# A minibinder for a fungal lipase-type domain

How can a small protein cover a site where oily side chains lie beside charged ones and exposed backbone? Nonpolar surface favors burial, whereas polar groups need new partners if they lose their water. This was the problem posed by a fungal lipase-type domain-containing protein from Pleosporomycetidae. All structures and binding outcomes below came from models, and none was measured.

Target sequence: MVQVTYLLTSILLAGNALAFPLEDEIIDIDHASEMAKKKSKPISKPLDQKLFDRLVFMEQYASAAYCKSQQSTPGNLVTCKSKTCDLVTAANATTAIEYERKDLSTDVTGFVALDPTNKLIVVSFRGTNTIANWITNLSFDQVATHLCPKCTAHRGFWQSWLDSRTAILTAVYAIQKQNPKYQIVTMGHSLGGAIAQLAAADLRFTYKLKVEAYSYGSPRIAGHELSEFITKQGDNYRVTHYNDIVPDVPKIGMGYEHVSPEYHIEEATGVPVLPKHINIFEGTRSLEGNARHMWMTVNAHMWYFNWISACTGMVKM

Starting binder, 64 residues: MELPTDVSEETLKEIKEKLKVAKEIAKETGWKVQLIRSNVNGMLFIEVFNPESDDDDIIIFIID

Here is the predicted structure of the unmutated complex.
């Protein structure tokens, strides 16, 4: 049975890609079956309910970064026309800044919010909505960072953080001055998740802030040394879903690794997620979670407890 | 469609094996199969896609 999904994000053949002619060959069924098989993980217990609820809640802040209500005029209640952030709205969260950078080669969109109900300072980054085209056009160059020796990050993701850092820090410090006990959290989906992890790493190391980072469908963001550095900082919640294409790129063979651990949702797209569906995998090079699937989909990328990017207007031609 | 000639024997074997599975899926769905290399990042993909749709109806095999 084919895994056909109802995903509304446009798929384009990459303008920077070369299609190859295919040759028909006699299929070796035993080899094809071998590639399709995956080693199953030992049975694990359901995720702790309090942690599960926190992952669900933080996903709604990631979703809100896609909504126009958070993309120009700060000071208002966080709302989602898509109904994907009702818990955040109910927490009386308001934005302190809303940023949309379209004037340079890096396009960084997101917000800083105050959540008085949960006592949070929230930094949310928007992702992208043209996934297949984005992956084929993404440079995989790495750049050195000041975070540790030999610590390299994806050039674009690191630069996106640097471009937004001063404005974000100014807002975070202003809120913290009035609310010194509030917990700082970063989050994002897709590209936004990549930026959120790097933001947290820098806020922790350079600015000595206590920060929790939440990512949903994040690509690999860094080389080995930086991935291990962020892992050792702790308070990293990298969520993946089934066969989401995005967490599988760039490949480890291209010098990229993940922040550990992985909180992997092993349930089909569109099906409600329960604590028993989330398995934890450790290691910056682990292939046991998302990466164990033989093929990937864009549809799995769009479902993280809800349709996380649903607020994005999709351009249909 | 011709297979790439500038990849290792191991990579070529992986492409052939994954392509067999991709063609089975395409047969069941009526979808098309293509092998794509990014000129930007060098990644190879096998895509099974619905040519009648601009939607994200796509299955992707990543080649190491």
């Amino acid at each position: 049975m084919v895994q056909v999904t109802y995903l509304l994000t446009s798929i384009l053949l990459a303008g920077n890609a070369l299609a190859f002619p295919l040759e028909d060959e006699i299929i070796d069924i035993d080899h094809a079956s071998e590639m399709a098989k995956k080693k199953s993980k030992p049975i694990s217990k359901p995720l702790d309910q309090k942690l599960f609820d926190r992952l669900v809640f933080m996903e709604q802040y990631a979703s809100a970064a896609y909504c126009k209500s958070q993309q120009s005029t700060p000071g208002n209640l966080v709302t989602c026309k898509s109904k994907t952030c009702d818990l955040v709205t109910a927490a009386n969260a308001t934005t302190a800044i809303e940023y949309e950078r379209k004037d340079l080669s890096t396009d960084v969109t997101g917000f800083v919010a105050l959540d008085p109900t949960n006592k949070l300072i929230v930094v949310s980054f928007r992702g992208t909505n043209t996934i297949a085209n984005w992956i084929t056009n993404l440079s995989f160059d790495q750049v050195a960072t000041h975070l540790c020796p030999k610590c390299t990050a994806h050039r674009g993701f690191w630069q996106s953080w640097l471009d937004s850092r001063t404005a974000i820090l100014t807002a975070v410090y202003a809120i913290q001055k009035q609310n010194p006990k509030y917990q700082i959290v970063t989050m994002g989906h897709s590209l936004g998740g990549a930026i959120a992890q790097l933001a947290a790493a820098d806020l922790r190391f350079t600015y000595k802030l206590k920060v929790e980072a939440y990512s949903y469908g994040s690509p690999r963001i860094a080389g080995h040394e930086l991935s291990e550095f962020i892992t050792k900082q702790g308070d990293n919640y990298r969520v993946t879903h089934y066969n989401d294409i995005v967490p599988d790129v760039p490949k480890i063979g291209m010098g990229y690794e993940h922040v550990s651990p992985e909180y992997h949702i092993e349930e089909a797209t569109g099906v409600p997620v329960l604590p028993k569906h989330i398995n934890i995998f450790e290691g910056t090079r682990s292939l046991e979670g998302n990466a164990r699937h033989m093929w990937m989909t864009v549809n799995a990328h769009m479902w993280y407890f809800n349709w996380i990017s649903a607020c994005t207007g999709m351009v249909k031609m | 469609m011709e297979l790439p000639t500038d990849v290792s024997e191991e990579t070529l074997k992986e492409i052939k094996e994954k392509l067999k599975v991709a063609k089975e899926i395409a047969k069941e769905t009526g979808w098309k199969v293509q092998l794509i290399r990014s000129n930007v990042n060098g990644m190879l993909f096998i895509e099974v896609f619905n040519p009648e749709s601009d939607d994200d109806d796509i299955i992707i095999f990543i080649i190491d």

The binder met the target with a helix, three strands and their loops. Each round made substitutions in the template, meaning the best design up to that point.

## Round 1: Q34Y

Binder Q34, on the first strand, grazed target A19 and L22. Compared with the template, Q34Y was predicted to preserve affinity. The pose shifted, and the tyrosine only brushed A19, so its ring apparently found little to bury. The substitution was not kept.

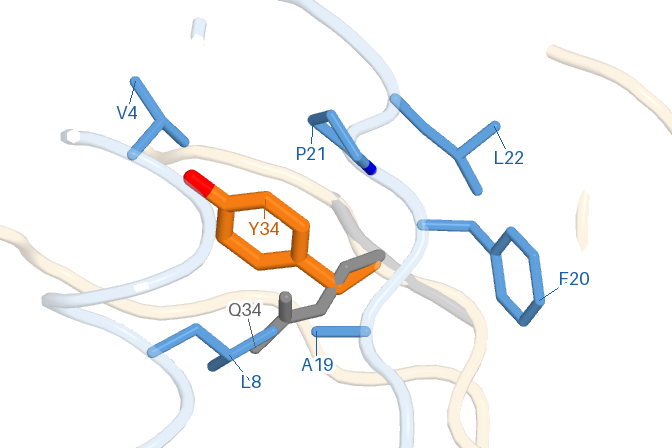
Q34Y near target A19, F20 and L22, with the old side chain in gray, the new one in orange and target residues in blue. The close-ups each come from a single predicted structure, whose polar contacts are dashed; some don't hold up in repeat predictions, and the text doesn't count them.

## Round 2: K18R, D56P and D64G

Binder K18, in the helix, had no steady target contact. In the loops, D56 lay against target L7, T9 and V298 and hydrogen-bonded to the T9 backbone, while D64 formed a salt bridge with target K251. The variant underperformed the template in predicted binding and was dropped.

R18 gained a hydrogen bond to the target's M294 backbone, but P56 only skimmed I11, and G64 hardly reached K251. Losing both carboxylates may have outweighed the new bond, although no substitution was tested separately.

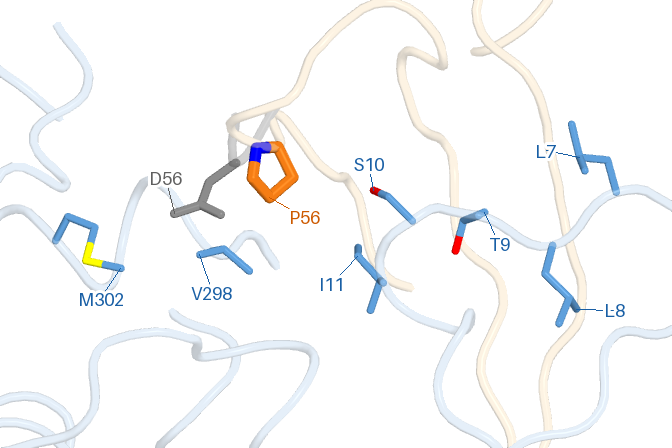
D56P, with target residues including L7, T9, I11 and V298.

## Round 3: D55P

Binder D55, in a loop, lightly touched target L7. Changing it to proline improved modelled binding, and the variant became the template. In the shifted pose, P55 merely grazed target A132, so contacts did not explain the gain. Proline restricts backbone motion and may have steadied the loop.

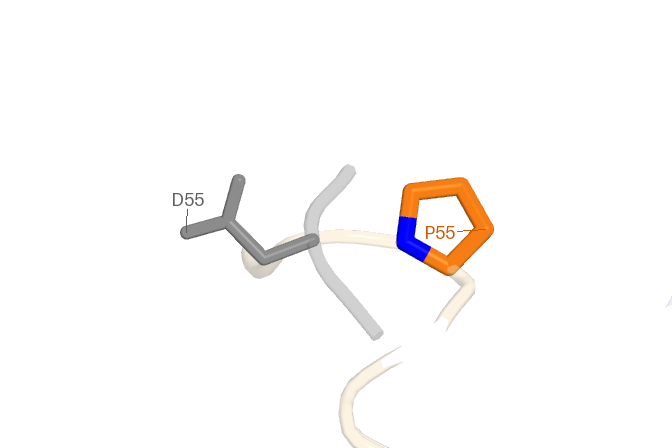
D55P, with no target residue near enough to be drawn.

## Round 4: L19I, V33L, I36N and I62Y

Binder L19 and I36 had no steady target contact, and V33 brushed target L7. On the third strand, I62 rested against target I245, D248 and K251. In the model, these substitutions appeared to impair binding severely, and none was kept.

I19 skimmed target L22, L33 lay against it, and N36 found no partner. Y62 added V249 and M296 to its contacts, but binder M43, F45 and I58 lost target K251, I135 and V298, respectively. The bulky ring may have displaced its neighbors, or the other changes may have disturbed the binder's fold.

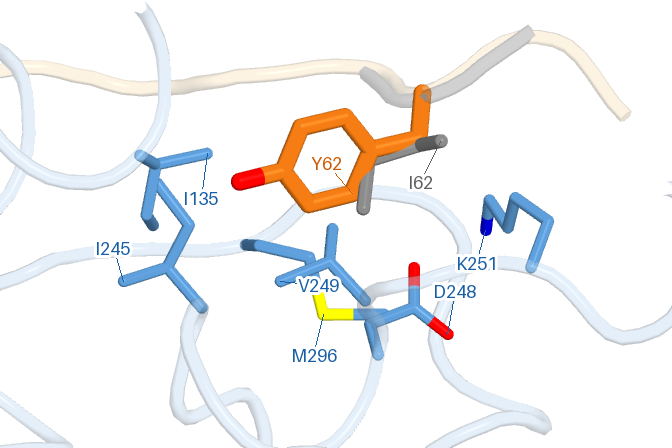
I62Y among target I135, I245, D248, V249, K251 and M296.

## Round 5: I25L

Binder I25, in the helix, leaned on target W295. I25L was expected to leave affinity about where it was. Leucine met the same tryptophan, suggesting that either aliphatic shape could cover the ring. The template stayed unchanged.

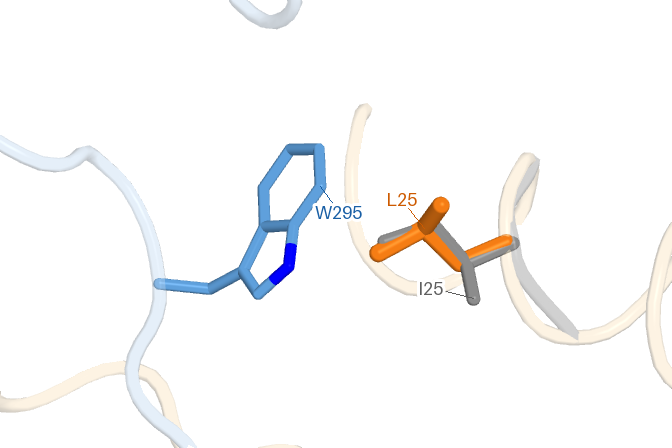
I25L beside target W295.

## Round 6: L19V, N41D, D57E and I59V

Binder N41, in a loop, hydrogen-bonded to the backbone of target I135 and L138 and lay against F140. L19 had no steady target contact, D57 grazed target N299, and I59 touched W295. The variant's predicted binding fell far below the template's, and it was discarded.

D41 kept F140 but lost the hydrogen bonds, while V59 retained W295, and V19 and E57 had no lasting partners. Nearby, binder S38 lost its packing with target T136, and M43 lost V249 and K251. Aspartate cannot donate side-chain hydrogen bonds to backbone carbonyls as asparagine can, which made N41D a plausible but unproven cause.

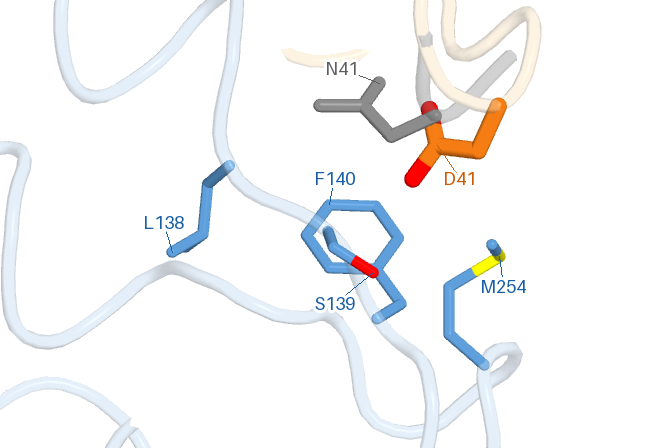
N41D beside target L138, S139, F140 and M254.

## Round 7: I25L, N39E and F45M

Binder I25 contacted target W295, N39 had no steady partner, and F45, on the second strand, sat against target I135. Together the substitutions improved computed binding, and all were carried forward.

L25 kept W295, E39 remained unengaged, and M45 only brushed I135 and T136. Binder M43 also lost target K251, so the contacts offered no clear explanation. Since I25L alone had been neutral, the gain probably involved N39E, F45M or the combination.

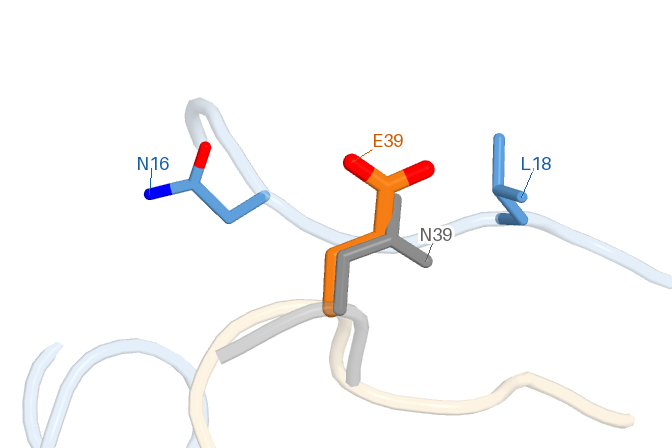
N39E near target N16 and L18.

## Round 8: E2K

Binder E2, near the N-terminus, made no steady contact with the target. The modelled charge reversal appeared to leave binding unaffected and was not retained. K2 was equally unengaged, which probably explained why its charge mattered so little.

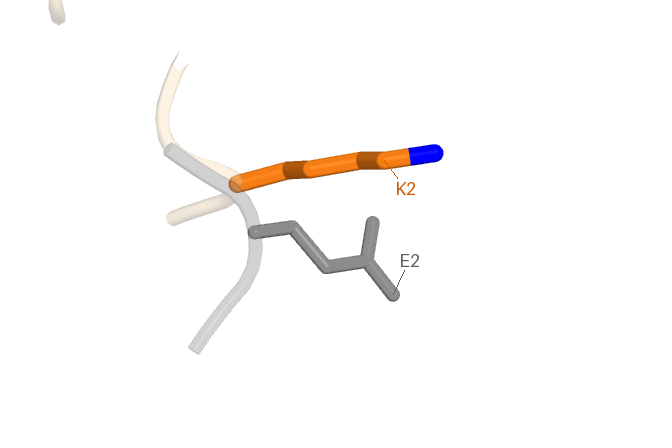
E2K, with no target residue close enough to appear.

## Round 9: Q34R, V40A, F61L and I62L

Binder Q34 grazed target A19, and V40 touched N137. On the third strand, F61 covered target M294 and W295, and I62 met I245, D248 and K251. This set was predicted to enhance affinity relative to the template, which it replaced.

R34 skimmed target F20, A40 kept N137, and L61 kept W295 while giving up M294. L62 added V249 to the existing contacts. Leucine may have fitted this patch better than isoleucine without the bulk of tyrosine, but credit could not be assigned to any one substitution.

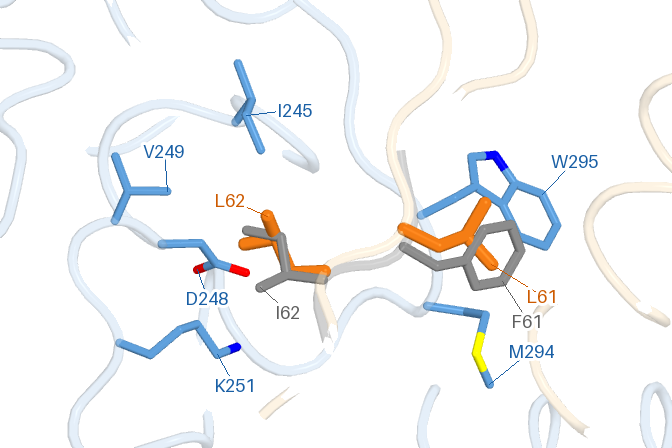
I62L and F61L with target I245, D248, V249, K251, M294 and W295.

## Round 10: I58Y

Binder I58, in the loop before the third strand, nestled against target V298. The I58Y variant greatly underperformed the template in modelled binding and was set aside.

Tyrosine lost V298 and only grazed M296 and T297, and binder D56 came away from target T130 and I131. A new salt bridge between binder D57 and target K316 did not compensate. The ring was probably too large for the space and moved the loop.

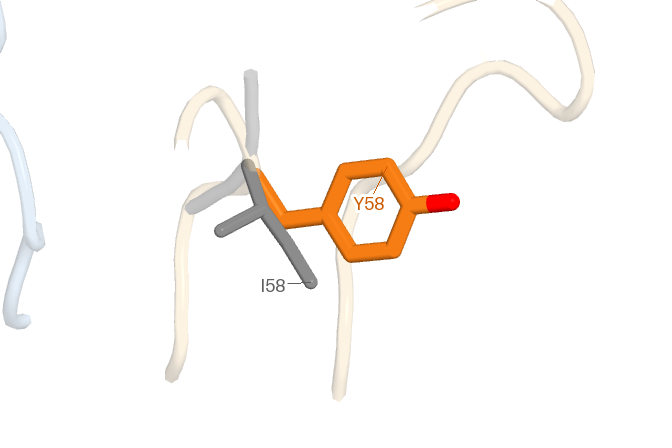
I58Y, with no target residue within drawing range.

## Round 11: I36W, I60Y and D64N

Binder I36 brushed target T136, and D64 brushed K251. I60 lay against target I245 and shared a backbone hydrogen bond with M296. The combination impaired predicted binding and was not carried forward.

Locally it looked productive: W36 settled on T136, Y60 preserved the old contacts, and N64 hydrogen-bonded to K251. However, binder S38, I58 and L62 lost their packing with target T136, V298 and V249, respectively. The added aromatic bulk may have pushed the surfaces out of register.

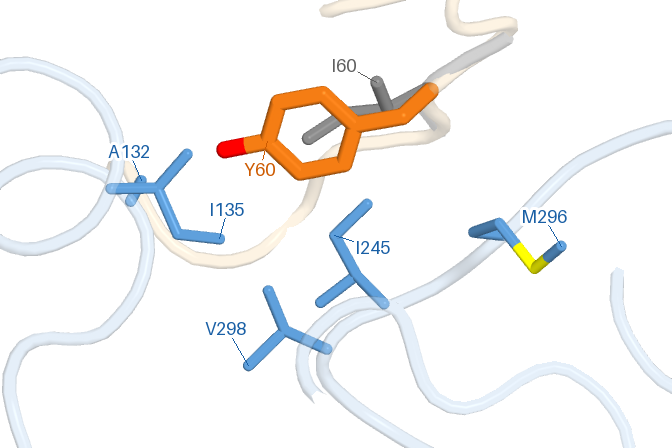
I60Y among target A132, I135, I245, M296 and V298.

## Round 12: E24L

Binder E24, in the helix, rested on target I27. When E24L was modelled, binding appeared essentially unchanged. In the shifted pose leucine met target A32 instead, apparently trading one modest contact for another. The template kept its glutamate.

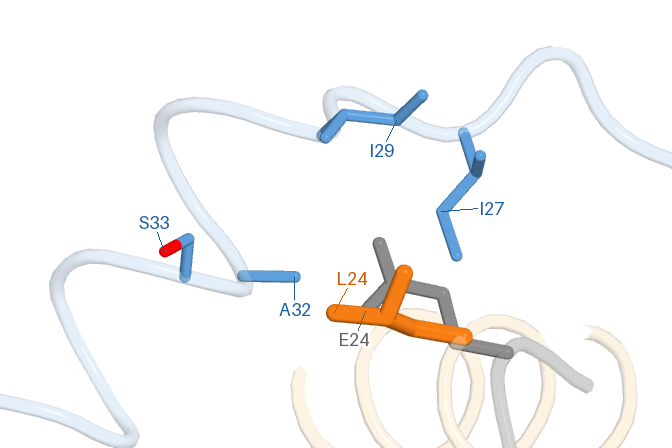
E24L near target I27, I29, A32 and S33.

## Round 13: A26L, K27R and L62A

Binder A26 had no steady target contact, K27 touched target I27, and L62 spanned target I245, D248, V249 and K251. Compared with the template, the variant was predicted to reduce affinity sharply, and it was dropped.

The binder took a different pose, in which neither L26 nor R27 engaged the target and A62 retained only K251. Alanine was probably too short to fill the patch, although the helix substitutions may also have contributed.

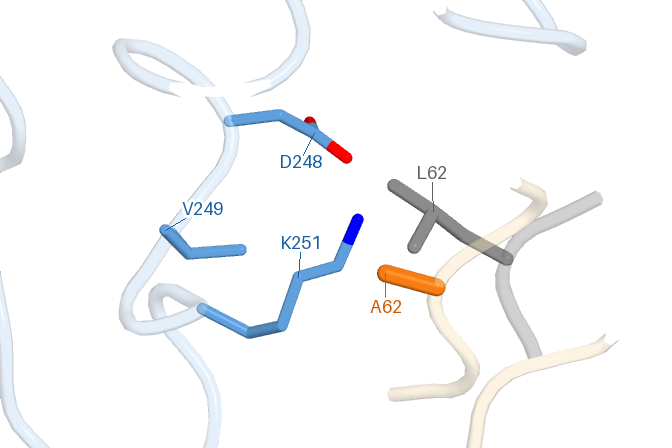
L62A beside target D248, V249 and K251.

## Round 14: E17I, K23E and I58V

Binder E17 and K23, in the helix, had no steady target partners, while I58 contacted target V298. The variant's computed binding paralleled the template's, so the template stood.

I17 and E23 stayed unengaged, and V58 lightly touched target A132, M296, T297 and V298. Unlike tyrosine, the smaller valine apparently fitted the available space.

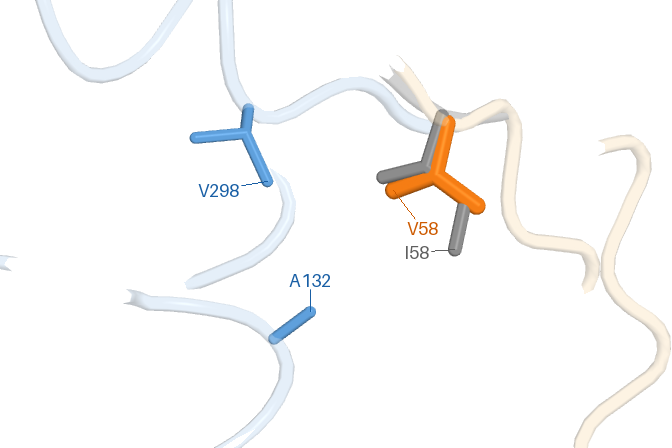
I58V near target A132 and V298.

## What the predictions favored

The best design came from round 9 and carried I25L, Q34R, N39E, V40A, F45M, D55P, F61L and I62L. Its predicted binding was far better than the starting binder's, and its interface was modelled with confidence.

Final binder: MELPTDVSEETLKEIKEKLKVAKELAKETGWKVRLIRSEANGMLMIEVFNPESDPDDIIILLID

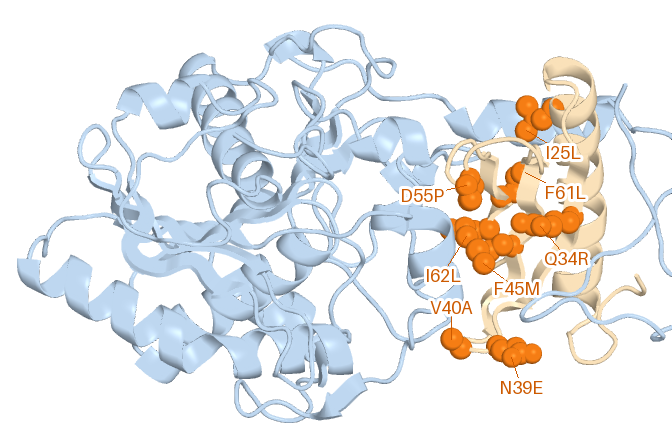
The final complex, with the target in pale blue, the binder in pale orange and side chains that differ from the start as orange spheres.

The predictions favored medium-sized aliphatic side chains along the binder's third strand and its preceding loop. I58 met target V298, I60 met I245 while pairing with the M296 backbone, and L62 covered I245, D248, V249 and K251. Binder V21, L25, I59 and L61 gathered around target W295, and M43 covered F140, V249 and M254.

Polar side chains in the binder engaged the target's exposed backbone: S38 at T136, N41 at I135 and L138, and D56 at I131 and A132. Proline was favored at binder position 55, while positions 2, 17, 23 and 24 tolerated the changes tried.

The clearest substitution to avoid was tyrosine at binder position 58. Less certainly, because other changes accompanied them, the predictions argued against tyrosine or alanine at 62, large aromatics at 36 and 60, and replacing L19, N41, D56 or D64.